Substitutions in a minibinder against a DUF1844 domain-containing protein

The target is a DUF1844 domain-containing protein from an Armatimonadota bacterium. Its site is a largely helical surface that mixes acidic and hydrophobic side chains, bordered by loops and the N-terminal tail.

Target sequence: MDRTEQGPLQVHDVIALMLDQMAGIAWQKLGLHPDPITGTTHADLAQAKVAIDLCAHLAGLIHPRLDPADQRQIDNLLNDLRANYMQRT

Starting binder, 93 residues: DPSARRVQRLLRARVGNYVVGLTLTARDPAVTASVEAERLSAETVRVRVEARRGDRVLLRRTVDVPLPRPGGHRVVTDRDLGIALRFVHFRFR

All structures here are models, and every effect on binding is predicted rather than measured. Each candidate is built on and compared with the current lead, initially the starting binder. Residues belong to the binder unless assigned to the target.

1. With A26E, A37S and R91Q, predicted binding is reduced. On strand 7, Gln91 keeps the arginine's backbone hydrogen bonds to target Asp67 and Asp70 but loses its salt bridge to target Asp67. Ser37 on strand 3 gains hydrogen bonds to target Thr4, while Glu26 on strand 2 loses a faint contact with target Ile37. No substitution can be singled out as the cause.

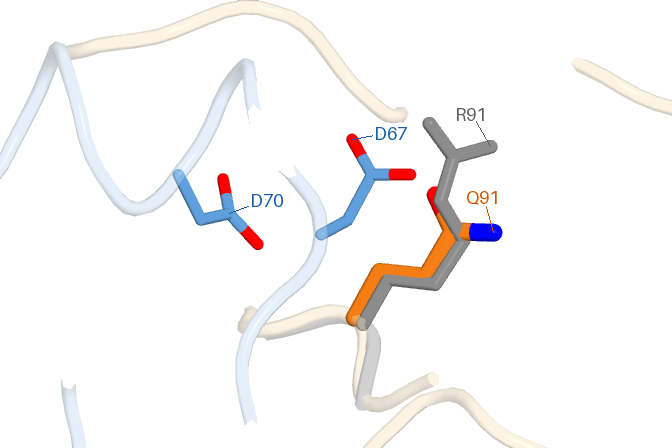
R91Q beside target Asp67 and Asp70, with the old side chain gray, the new one orange and target residues blue. Only one of the repeated predictions is pictured each time, with dashes for its possible hydrogen bonds; the description keeps to bonds found in a majority of the models.

2. The candidate carrying L10F, E38D and A84E comes out behind in the prediction. It has no reliable bound model. In the lead, Leu10 on strand 1 rests against target Leu17 and Gln21, Ala84 on strand 7 meets target Pro36, and Glu38 on strand 3 grazes target Arg3. Added bulk or charge may disturb the two packed positions.

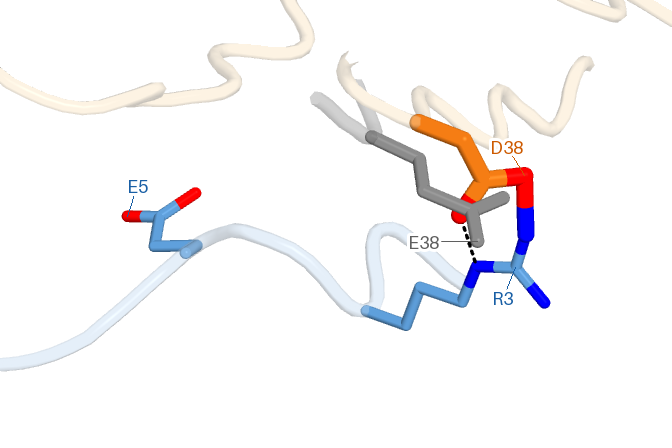
E38D with target Arg3 and Glu5.

3. L10I, R14L and E36W are predicted to impair binding greatly. Their placement on the target is uncertain. On strand 1, leucine cannot reproduce Arg14's salt bridge to target Asp13, and isoleucine reshapes the side chain facing target Leu17. Either could matter, as could a bulky tryptophan on strand 3, where Glu36 only brushes target Thr4.

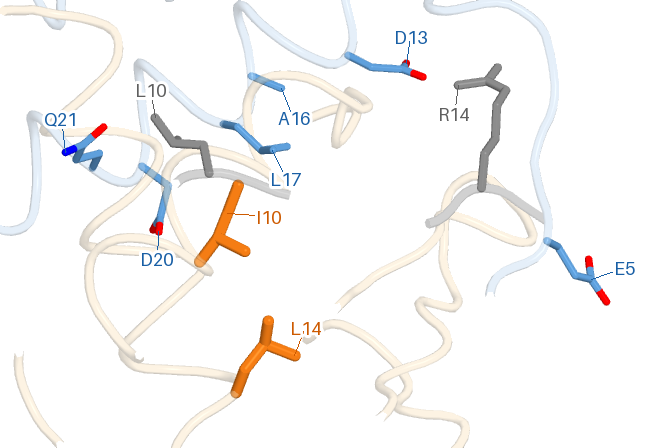
R14L and L10I laid onto the lead's pose, near target Glu5, Asp13, Leu17 and Gln21.

4. Adding E36R and G72I improves predicted binding. Like the glutamate before it, Arg36 hardly reaches target Thr4. Loop residue Ile72 makes no lasting contact, where glycine skimmed target Gln73. The contacts do not explain the gain, though a more positive binder might suit this acidic site. Both substitutions enter the current lead.

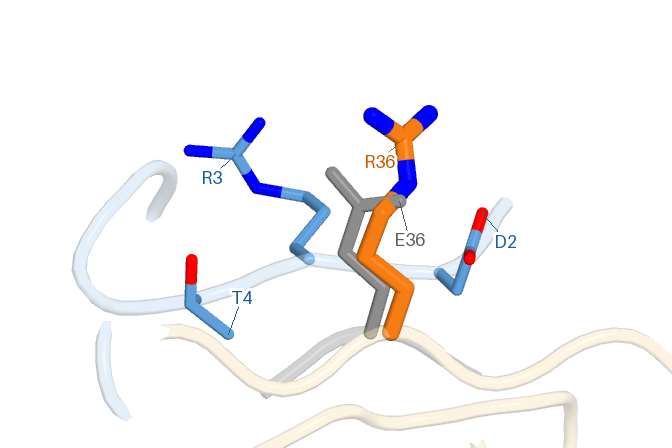
E36R near target Asp2, Arg3 and Thr4.

5. Combining R6Y, A13Y and G71K puts the candidate far behind in the prediction. Loop residue 6 still lies against target Ile37, but its salt bridge to target Asp35 becomes a neutral hydrogen bond. Tyr13 on strand 1 adds packing against target Thr4 and Gln6, loop residue Lys71 stays marginal, and Val15 leaves target Asp2. Losing the charge pair is one plausible cost.

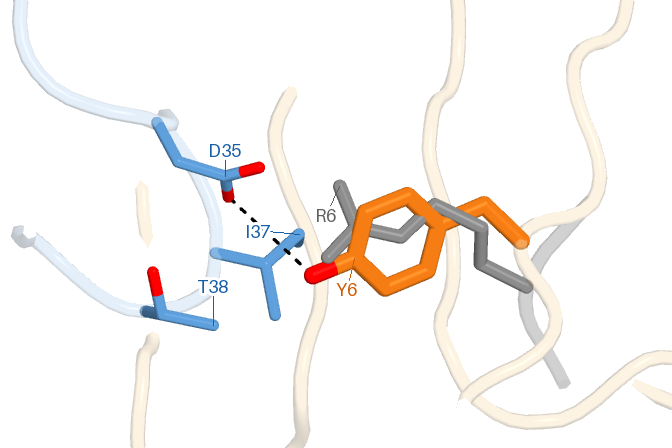
R6Y with target Asp35, Ile37 and Thr38.

6. The set Y18V, V75A and F87V comes out ahead in the prediction. These positions, on strands 2, 6 and 7, have no persistent target contact before or after. Elsewhere, Arg91 regains its salt bridge to target Asp67, while Arg79 and Phe92 lose contact with target Gly39 and Asp13, respectively. The smaller side chains may act indirectly, by letting the sheet settle differently. All three carry forward.

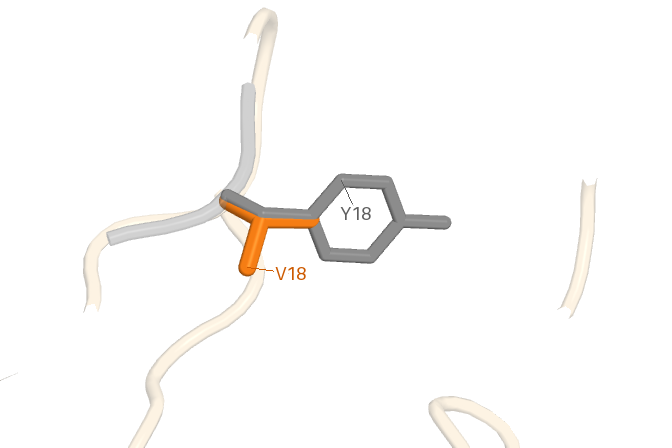
Y18V, with no target residue close enough to be drawn.

7. For R14K, G71A and R91I, predicted binding is sharply reduced. No dependable pose emerges. The two arginines form salt bridges to target Asp13 and Asp67 in the lead, whereas Gly71 has no stable contact. Lysine keeps the charge at position 14 but may lack arginine's reach and hydrogen-bonding geometry. The effects of the three substitutions cannot be separated.

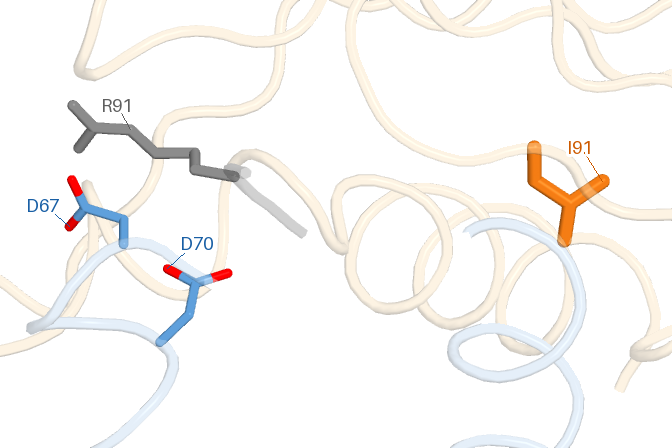
R91I laid onto the lead's pose, beside target Asp67 and Asp70.

8. Together, E43D, V88P and R91V are predicted to improve binding. Val91 gives up the salt bridge yet keeps the packing on target Asp67 and the backbone hydrogen bonds to target Asp67 and Asp70. That bridge therefore appears dispensable, and valine generally suits a strand. Pro88, also on strand 7, sits against target Asp20 as valine did, and loop residue Asp43 remains off the interface. Arg27 gains contact with target Ile37, while Pro70 and Phe90 each shed some packing. This becomes the current lead.

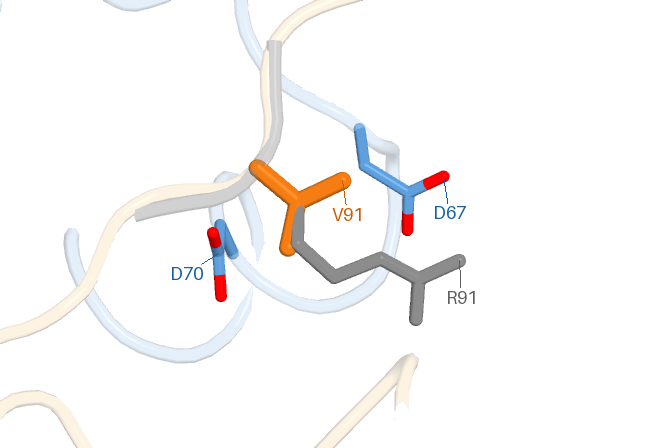
R91V beside target Asp67 and Asp70.

9. V15E, T25L and F90I leave the candidate far behind in the prediction. The complex cannot be modeled with confidence. In the lead, Phe90 on strand 7 covers target Ala16 and Leu66, a hydrophobic patch that isoleucine may fill less well. Glu15 puts a negative charge where valine meets target Asp2, inviting repulsion, and Leu25 enlarges the strand 2 side chain facing target Ile37.

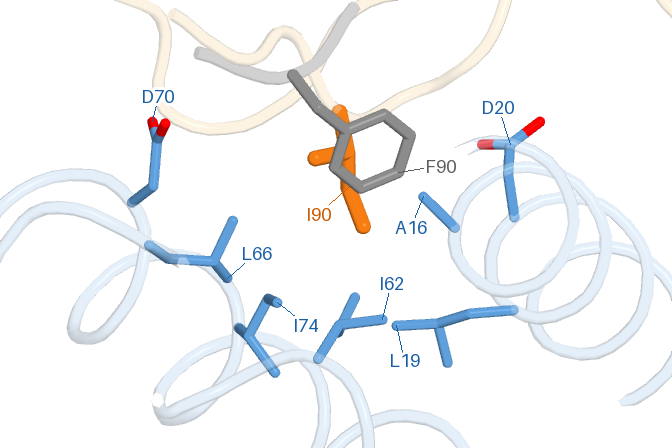
F90I with target Ala16, Leu19, Ile62, Leu66 and Ile74.

10. Predicted binding is reduced by R6S, I83V and V91R. The short Ser6 loses both the salt bridge to target Asp35 and the packing on target Ile37, echoing the charge loss in candidate 5. Arg91 keeps valine's contacts without restoring a salt bridge, and Val83 on strand 7 stays at the fringe of target Ile37. Position 6 is the likeliest cost, though it is not tested alone.

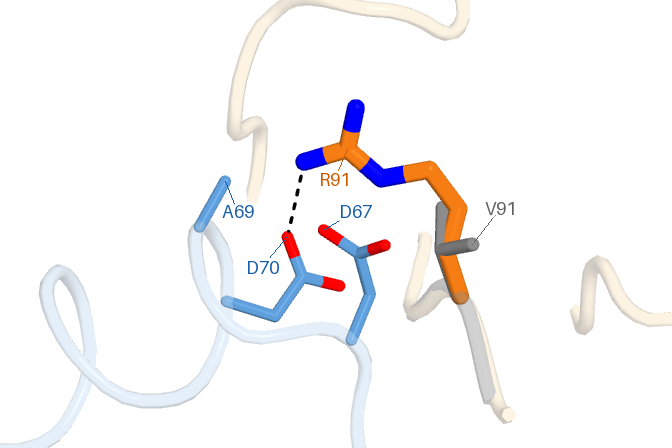
V91R with target Asp67, Ala69 and Asp70.

11. The pair R14N and R93M is predicted to impair binding severely. No trustworthy pose is found. Asn14 lacks the charge that pairs with target Asp13. The terminal Arg93 lies against target Arg65 and Leu66, and hydrogen-bonds to their backbone and to target Gln71. Methionine could keep some packing, but its side chain cannot donate hydrogen bonds.

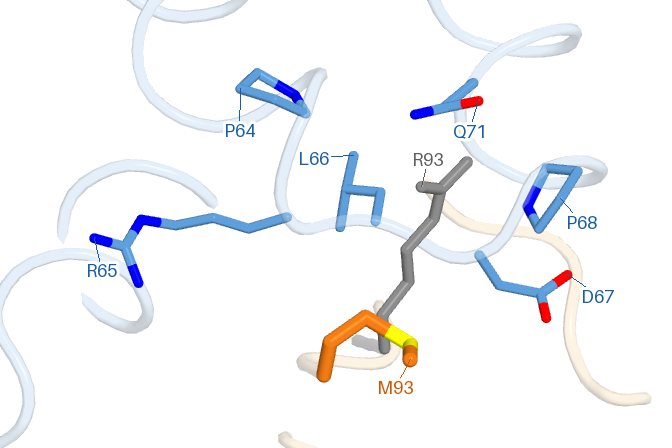
R93M laid onto the lead's pose, near target Arg65, Leu66 and Gln71.

12. With F90L, V91F and R93K, the candidate comes out far behind in the prediction. Its binding mode is unresolved. All three alter the C-terminal stretch that runs along target Arg65 to Asp67. Leu90 removes the ring over target Ala16 and Leu66, Phe91 adds bulk beside target Asp67, and Lys93 offers fewer hydrogen-bond donors than arginine. Any of these might unseat the segment.

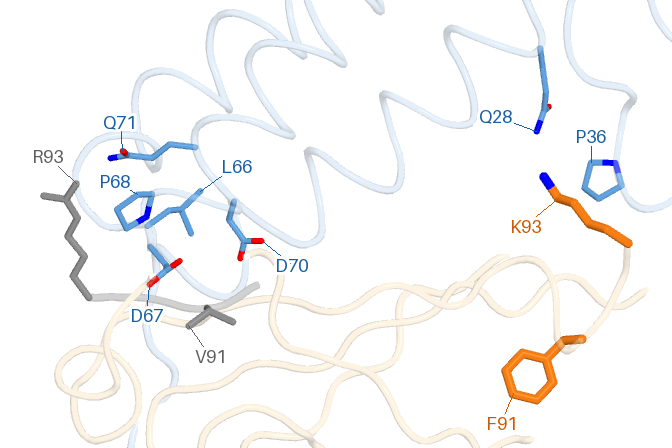
R93K and V91F laid onto the lead's pose, near target Leu66, Asp67, Asp70 and Gln71.

13. A4Y, R86K and V91T are predicted to impair binding. On strand 7, Lys86 keeps the salt bridge and hydrogen bond to target Asp20, and Thr91 preserves valine's contacts. Loop residue Tyr4 loses alanine's glancing contact with target Thr38, and Arg27 leaves target Ile37. With the main interactions intact, the contacts give no clear explanation.

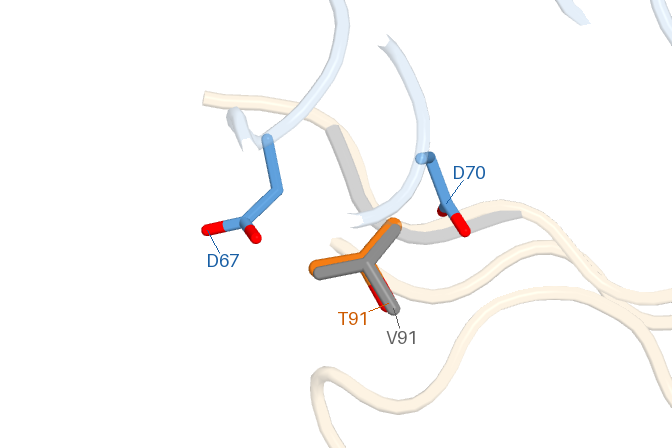
V91T beside target Asp67 and Asp70.

14. The candidate with L10M and A26K falls behind in the prediction. Met10 extends leucine's packing from target Leu17 to target Met18 and Gln21, but neighboring Arg12 loses its packing on target Asp13. Lys26 drops alanine's faint contact with target Ile37. The longer, more flexible methionine may disturb strand 1, although the lysine could equally be responsible.

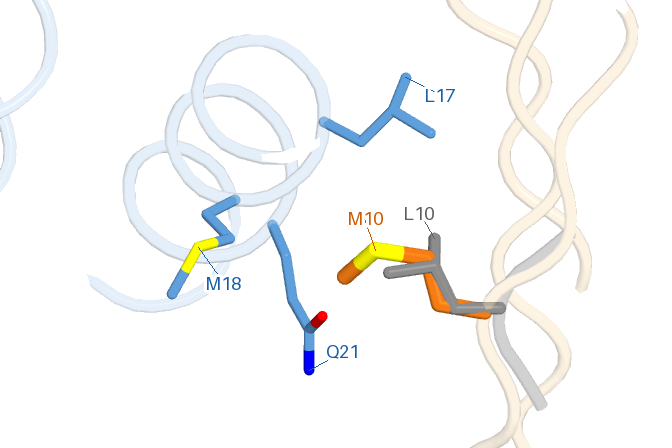
L10M with target Leu17, Met18 and Gln21.

15. After R12M and F92R, predicted binding is greatly reduced. On strand 1, Met12 keeps arginine's packing and reaches target Val14, but loses the salt bridge to target Asp13. In the terminal loop, Arg92 pairs with that aspartate instead, abandoning phenylalanine's contacts with target His12, Arg65 and Leu66. The hold of Arg93 also loosens, and Leu10 leaves target Leu17. A relocated salt bridge seems a poor exchange for this packing.

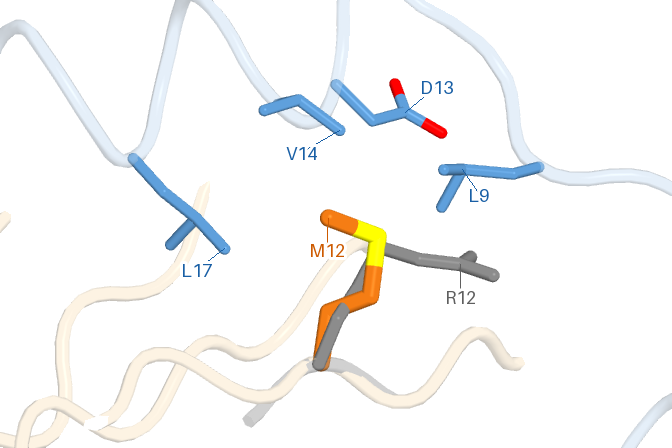
R12M with target Leu9, Asp13, Val14 and Leu17.

16. G21A, A26S and F92R come out far behind in the prediction. The model gives no credible placement. On strand 2, Gly21 and Ala26 only graze target Leu17 and Ile37 in the lead, while Phe92 nestles against target His12, Arg65 and Leu66. Since candidate 15 shares F92R, losing the aromatic ring is the main suspect, though it never occurs alone.

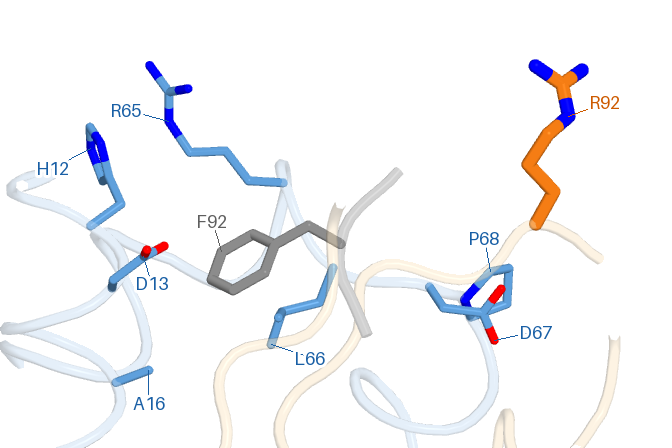
F92R laid onto the lead's pose, near target His12, Asp13, Arg65 and Leu66.

The best design is candidate 8, which carries Y18V, E36R, E43D, G72I, V75A, F87V, V88P and R91V. Its predicted binding is far better than that of the starting binder, and its interface is modeled with confidence.

Final sequence: DPSARRVQRLLRARVGNVVVGLTLTARDPAVTASVRAERLSADTVRVRVEARRGDRVLLRRTVDVPLPRPGIHRAVTDRDLGIALRVPHFVFR

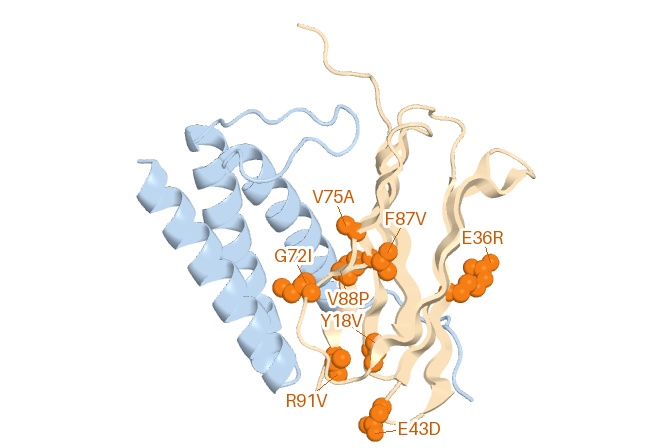
The whole final complex, with the target pale blue, the binder pale orange and side chains that differ from the start as orange spheres.

For this target, the predictions favor arginines facing its aspartates: Arg6 at target Asp35, Arg12 and Arg14 at target Asp13, and Arg86 at target Asp20. They also favor Leu10 against target Leu17, aromatic Phe90 and Phe92 around target Leu66, and Arg93 hydrogen-bonding near target Arg65 and Gln71. Position 91 appears to work mainly through its backbone, with valine sufficient there. In the final model, Pro88 meets target Asp20, and Ile72 packs against target Gln73 and Leu77.

The predictions argue against replacing those arginines, even with lysine, against removing either phenylalanine ring, and against reshaping Leu10. Extra contacts alone do not ensure a predicted gain, and the favored substitutions lie mostly at the edge of the interface or away from it. Because every candidate combines substitutions, these preferences remain inferences.